Side-chain replacements in a minibinder for an acyl-CoA thioester hydrolase

The target was the acyl-CoA thioester hydrolase from Caldanaerobius.

Target sequence: MHTTKVRVRYAETDQMGVAYNVNYFIWFEVGRTEYMRDINIPYSLLEKKGIFMPVVENHCRYIKPALYDQLLTINTKITELRAASIKFQYEILDGEELLAEGYVKLAFTDKNMRPINMKKMYADLWEILDKYCEDDE

Starting binder sequence: MERLSEEEIKEILQQRLDKLNGGEPLTLELKFEGNRAEAKVKGKGFSIESRMRLEDGELISEVTNKFDKAKAKRIEAIFDVLSEALLAQAAAKQ

Co-folded model of the target and the binder:
Amino acid sequence: MHTTKVRVRYAETDQMGVAYNVNYFIWFEVGRTEYMRDINIPYSLLEKKGIFMPVVENHCRYIKPALYDQLLTINTKITELRAASIKFQYEILDGEELLAEGYVKLAFTDKNMRPINMKKMYADLWEILDKYCEDDE
Amino acid sequence: MERLSEEEIKEILQQRLDKLNGGEPLTLELKFEGNRAEAKVKGKGFSIESRMRLEDGELISEVTNKFDKAKAKRIEAIFDVLSEALLAQAAAKQ
């Protein structure tokens, strides 16, 4: 599991200081991007190799609203890895209080959005990802 | 403040969503039942399911989006409109 912090910014909230629901998926992206960086497979490296990870499904359960100026904890883990796709699971907390949870499923594709078999074509990268996969079953 | 009927909400929402979908109609299903609200939207290459409920004065909601990669931006706009509508309806029941 990977942890990062994000401060809720004024631009992310309505006039009452309540974060818009779309920002939670942006915060998931922050968590995923920093996770990949910390395991030495940053998005920039993948893109130089012609590997892209478009989102094909996402999910968020909003339990309590995030508010302006809160310092959020974003917990990120890989919970599913397949030959051509990956799933990340997320929690967003304020201290110990769970505000939201969800997941993002991404495909591995080339620059033309055609699926690639990551396990076959980039076995070394796939094995690193598999090492960090935390099957929650 | 203004209380709209469920049918009026659906009509307004349908028009807004069709406009966000490039003027192409999409399928919208709404269900309001007690302290719960649900919406299902389906267009070409995407679907959105959103649910909302009041629980001990707290609003709990969830959304699932499935899409063709090219539709991500449109789905974000539609998701925002759905969330706003369901939140307003749930708050009116409080």

All structures were modelled, and every statement about binding is a prediction drawn from those models rather than a measurement.

Mutant 1. Glu58Asp, in the binder's fourth strand, was predicted to be neutral, so the starting design remained the reference. The glutamate only grazed target Lys64, and aspartate, with the same charge on a shorter side chain, made no lasting contact with the target.

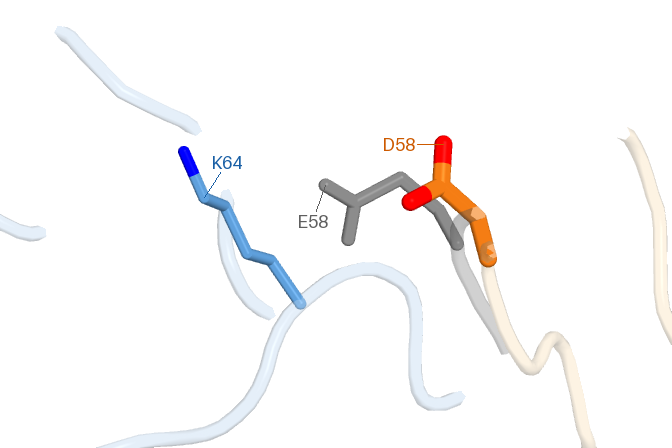
Glu58Asp beside target Lys64, with the old side chain in gray, the new one in orange and the target in blue. In every panel, a dashed line is a polar contact in that particular model; the text goes by what most predictions agree on, which may be fewer bonds.

Mutant 2. Leu59Ala, one step along the strand, scored level with the reference and was not kept. Leucine and alanine both lay at the fringe of target Tyr62 and Ile63, so the larger hydrophobic side chain probably added little to the interface.

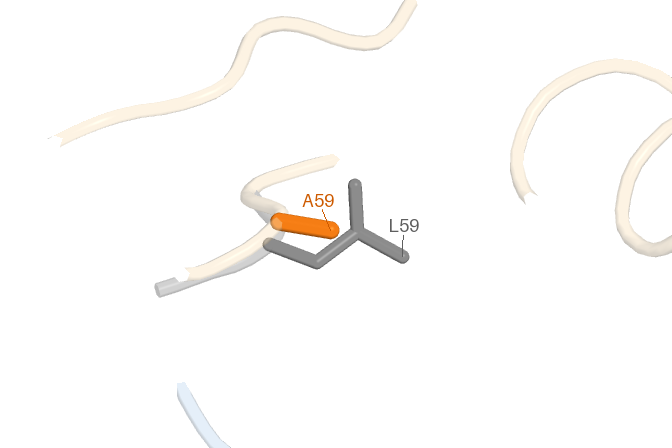
Leu59Ala, with no target residue near enough to be drawn.

Mutant 3. Ile60Ala, also in strand 4, was predicted to be harmless, and the reference stood. Isoleucine brushed target Arg61, Tyr62 and Ile63, whereas alanine brushed only Tyr62. Binder Arg53 also no longer sat near the like charge of target Arg61, with no evident net benefit.

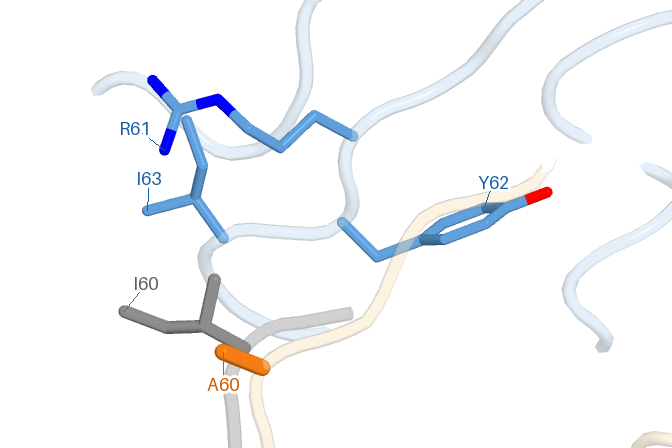
Ile60Ala with target Arg61, Tyr62 and Ile63.

Mutant 4. Lys69Arg, in the binder's second helix, was expected to leave affinity unchanged. Arginine preserved the positive charge and the packing against target Met113, and it also reached target Pro54. The extra contact brought no advantage, and the replacement was dropped.

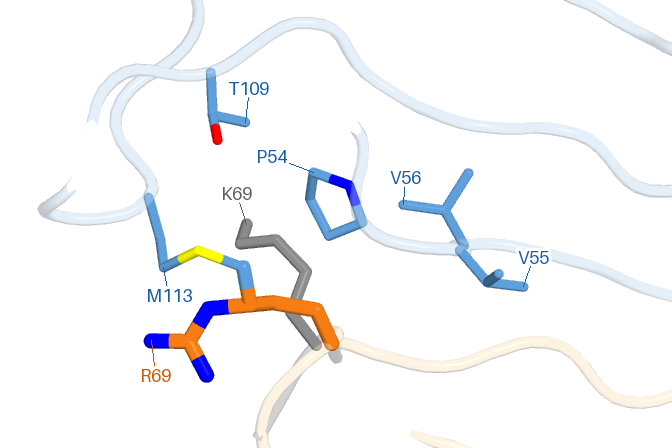
Lys69Arg among target Pro54, Val55, Val56, Thr109 and Met113.

Mutant 5. Glu58Leu scored about the same as the reference and was set aside. The faint contact with target Lys64 disappeared, and leucine found no steady partner, which suggested that a negative charge was dispensable at this point in strand 4.

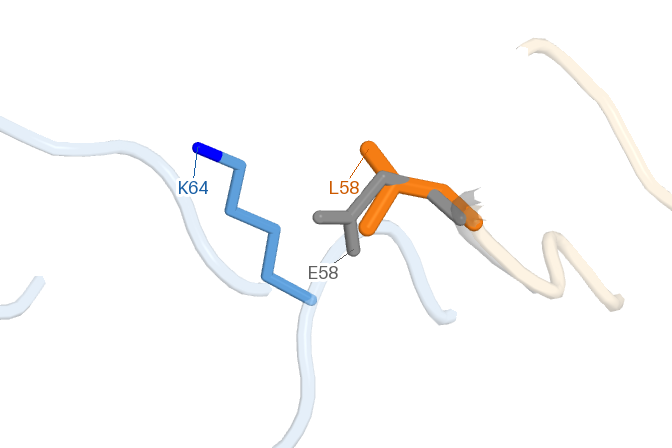
Glu58Leu near target Lys64.

Mutant 6. For Glu62Gln, in strand 4, the prediction was neutral, leaving the reference as it was. Glutamine rested against target His59 and Arg61 just as glutamate had. Despite the neighbouring arginine, the shape of this side chain seemed to count for more than its charge.

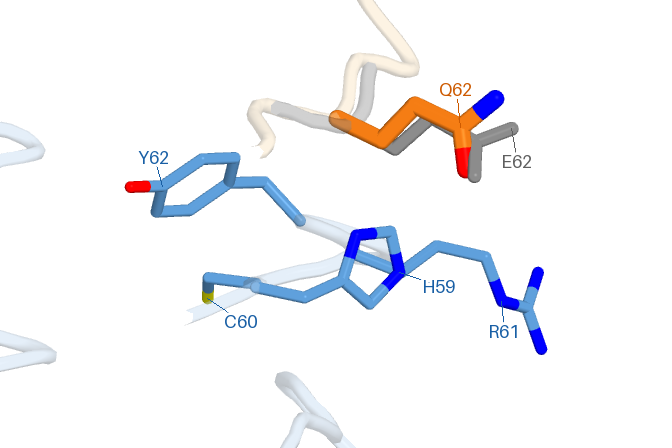
Glu62Gln with target His59, Cys60, Arg61 and Tyr62.

Mutant 7. Glu58Pro was predicted to be strongly deleterious and was discarded. The mutant could not be placed reliably on the target, so its contacts could not be read. Aspartate and leucine had been tolerated here, which points to the backbone: proline lacks an amide hydrogen and restricts backbone angles, and it may have distorted the strand that pairs with the target.

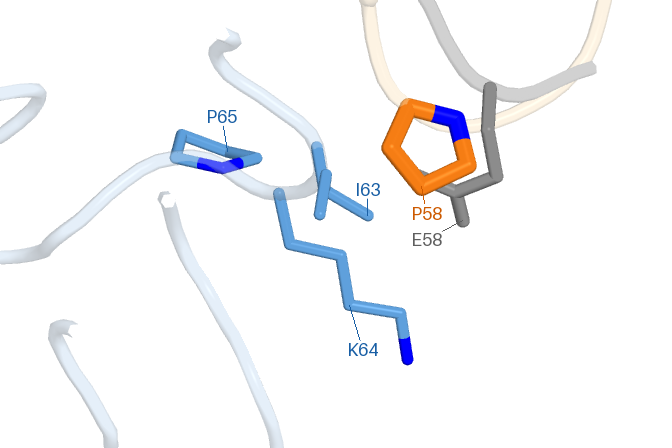
Glu58Pro with target Ile63, Lys64 and Pro65.

Mutant 8. Ser83Arg, in helix 2, was predicted neither to boost nor to diminish binding. Serine had scarcely reached target Asn21, while the longer arginine lay against it. That closer contact apparently offered little, and serine stayed.

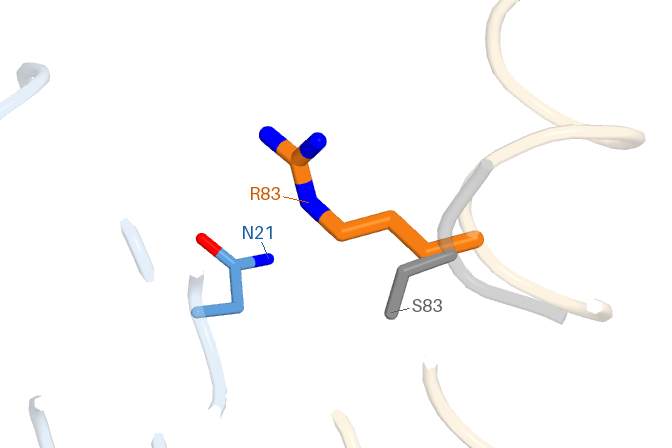
Ser83Arg beside target Asn21.

Mutant 9. Ser61Ala, in strand 4, scored on a par with the reference and was not adopted. Alanine kept the main-chain hydrogen bond to target Tyr62 and added packing against that residue. A bond between backbones needs no serine hydroxyl, which may explain the tolerance.

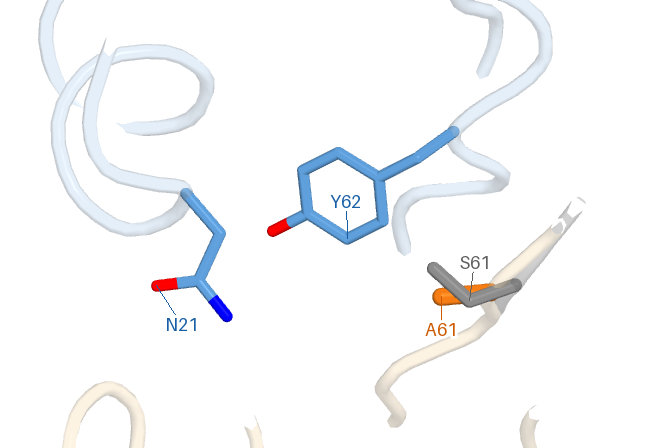
Ser61Ala with target Asn21 and Tyr62.

Mutant 10. Phe67Thr, at the end of strand 4, was expected to reduce affinity and was rejected. Phenylalanine had leaned on target Val55 while its backbone bonded to that of target Val56. With threonine, no dependable bound arrangement emerged. A small, polar side chain plausibly could not supply the hydrophobic cover of the ring.

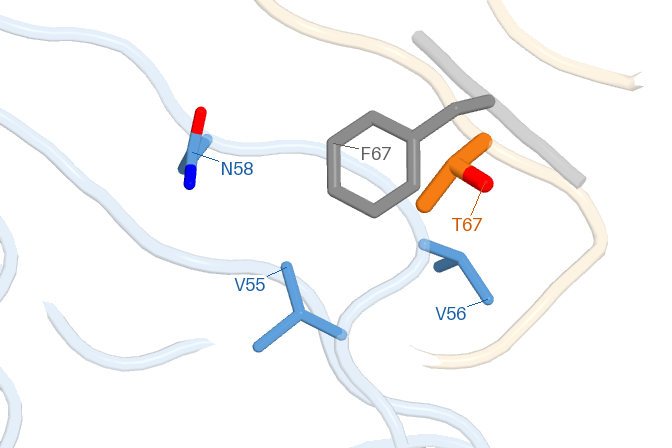
Phe67Thr with target Val55, Val56 and Asn58.

Mutant 11. Asn65Leu, in strand 4, was predicted to boost binding, and this mutant became the reference. Leucine gave up asparagine's side-chain hydrogen bond to target Asn58, kept the backbone one, and packed against both Asn58 and target Phe25. Binder Glu62 also gained a hydrogen bond to target His59. A nonpolar side chain likely suited the aromatic surface of Phe25 better than an amide did.

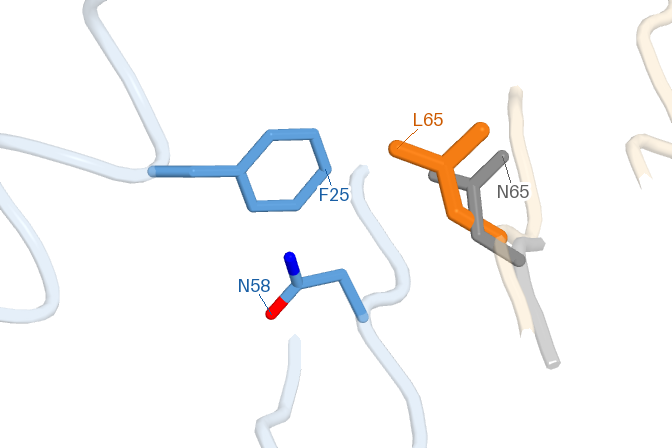
Asn65Leu with target Phe25 and Asn58.

Mutant 12. Val63Met, in the middle of strand 4, scored below the new reference and was not kept. Methionine retained the backbone pairing with target Cys60 and the packing against Tyr62, but lost valine's contact with Phe25 and its backbone hydrogen bond to His59. Binder Leu65 also came away from target Asn58, although binder Phe79 gained contact with Phe25. The longer side chain may have been too bulky for the strand to sit closely.

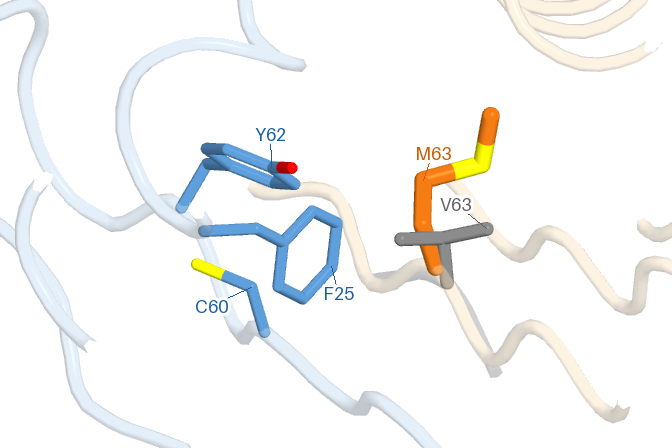
Val63Met among target Phe25, Cys60 and Tyr62.

Mutant 13. Phe79Met, in helix 2, was predicted to be harmful, so phenylalanine stayed. The ring had nestled against target Asn21, Val22 and Tyr62, whereas methionine merely skimmed Phe25 and Tyr62. Binder Glu62 lost its hydrogen bond to target His59, and binder Val63 its contact with Phe25. A broad, rigid ring seemed to fill this site and steady the nearby strand as a flexible chain could not.

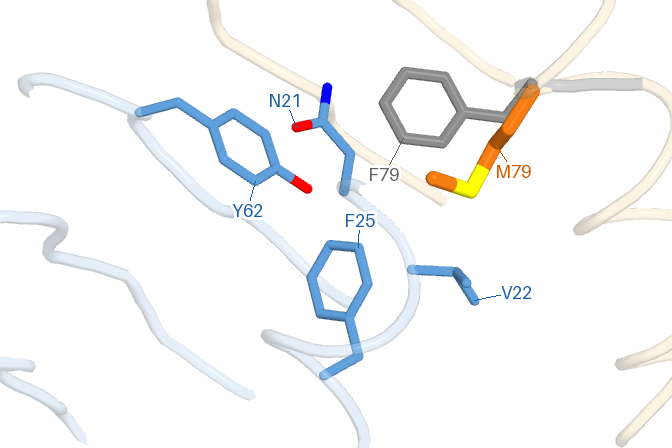
Phe79Met with target Asn21, Val22, Phe25 and Tyr62.

Mutant 14. Glu84Arg, in helix 2, was expected to enhance affinity greatly, and it joined Asn65Leu in the reference. Glutamate had no stable contact with the target, but arginine both hydrogen-bonded to target Tyr20 and lay against it. Packing also appeared between binder Phe67 and target Val56, binder Phe79 and target Phe25, and binder Asp80 and target Val22. Arginine's reach and flat, charged tip suit a tyrosine partner, and this added anchor may have seated the whole binder more snugly.

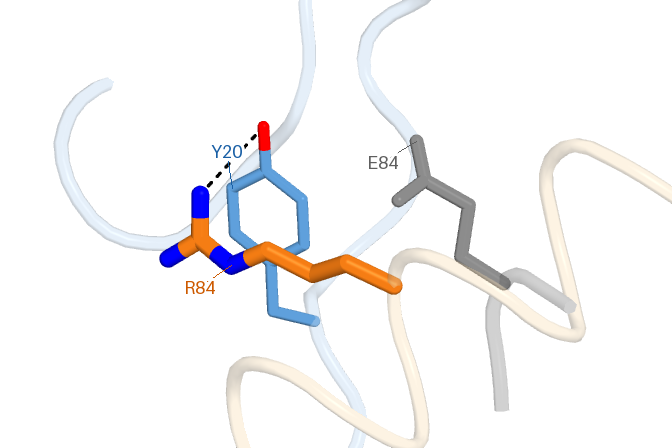
Glu84Arg beside target Tyr20.

Mutant 15. Glu76Leu, also in helix 2, scored far below the reference and was discarded. Glutamate had lightly touched target Val22 and Asn58, while leucine pressed against Asn21 and Phe25. Binder Asp68 gained contacts with target Val55 and Asn58, as did binder Lys73 with target Val22. However, binder Glu62 lost its hydrogen bond to target His59, and binder Phe67 and Lys69 lost their packing against target Val55 and Met113, respectively. The new hydrophobic contact probably shifted the binder at the expense of more useful interactions.

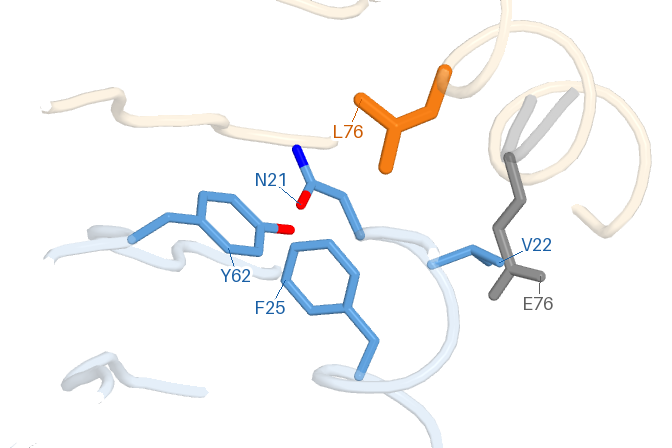
Glu76Leu with target Asn21, Val22, Phe25 and Tyr62, the old binder superposed on the new pose.

Mutant 16. Val63Ala was predicted to be neutral, and valine was retained. Alanine lost the packing against target Phe25 and Tyr62, and binder Leu65 no longer rested on target Asn58, yet the backbone hydrogen bonds to target His59 and Cys60 both survived. Set beside the methionine result, this suggested that undisturbed strand pairing mattered more here than side-chain packing.

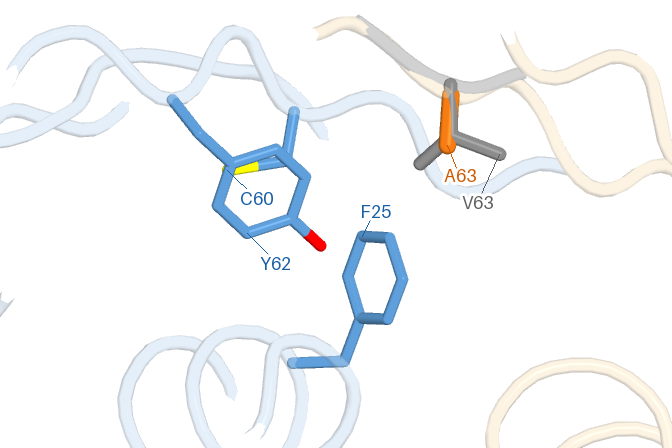
Val63Ala among target Phe25, Cys60 and Tyr62.

Mutant 17. Lys69Pro, at the start of helix 2, was predicted to be beneficial and was carried into the reference. Proline kept lysine's contacts with target Pro54, Val56 and Met113 and lost the one with Thr109, so contacts alone did not explain the gain. Proline often fits the first turn of a helix, and its rigid, nonpolar ring may have suited this hydrophobic patch better than lysine or arginine.

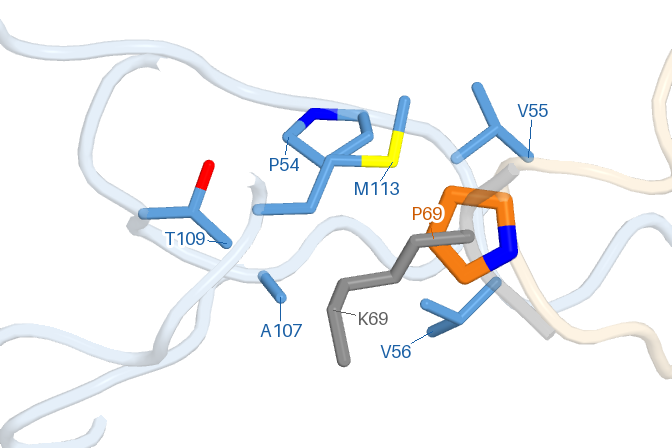
Lys69Pro with target Pro54, Val55, Val56, Ala107, Thr109 and Met113.

The best design combined Asn65Leu, Lys69Pro and Glu84Arg. It was predicted to bind far better than the starting design, and its interface was modelled with confidence.

Final binder sequence: MERLSEEEIKEILQQRLDKLNGGEPLTLELKFEGNRAEAKVKGKGFSIESRMRLEDGELISEVTLKFDPAKAKRIEAIFDVLSRALLAQAAAKQ

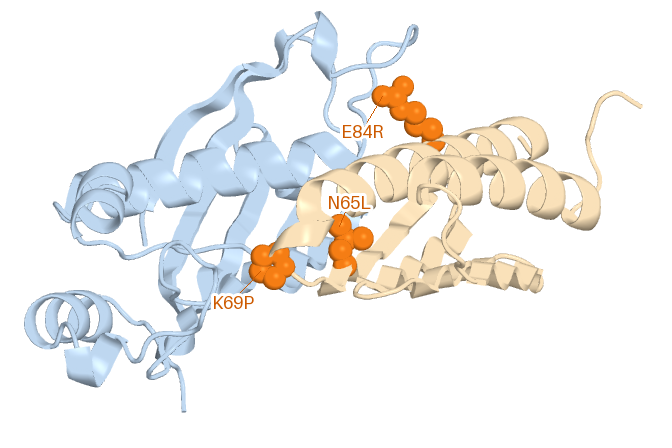
The final complex, with the target in pale blue, the binder in pale orange and the side chains that differ from the start as orange spheres.

For this target, the predictions favor a binder strand, residues 61 to 67, whose backbone pairs with target Val56, Asn58, Cys60 and Tyr62. Along it they favor a compact side chain at binder position 63, leucine at 65 against target Phe25, and phenylalanine at 67 over target Val55 and Val56. In the binder's second helix, they favor proline at 69 beside target Pro54 and Met113, phenylalanine at 79 against target Asn21, Val22 and Phe25, and arginine at 84 to engage target Tyr20. The replacements tried at binder positions 59 to 62 and 83 made little computed difference. The predictions argue against proline at strand position 58, a long side chain such as methionine at 63, loss of the aromatic ring at 67 or 79, and leucine at 76, where new hydrophobic contacts came at the cost of established ones.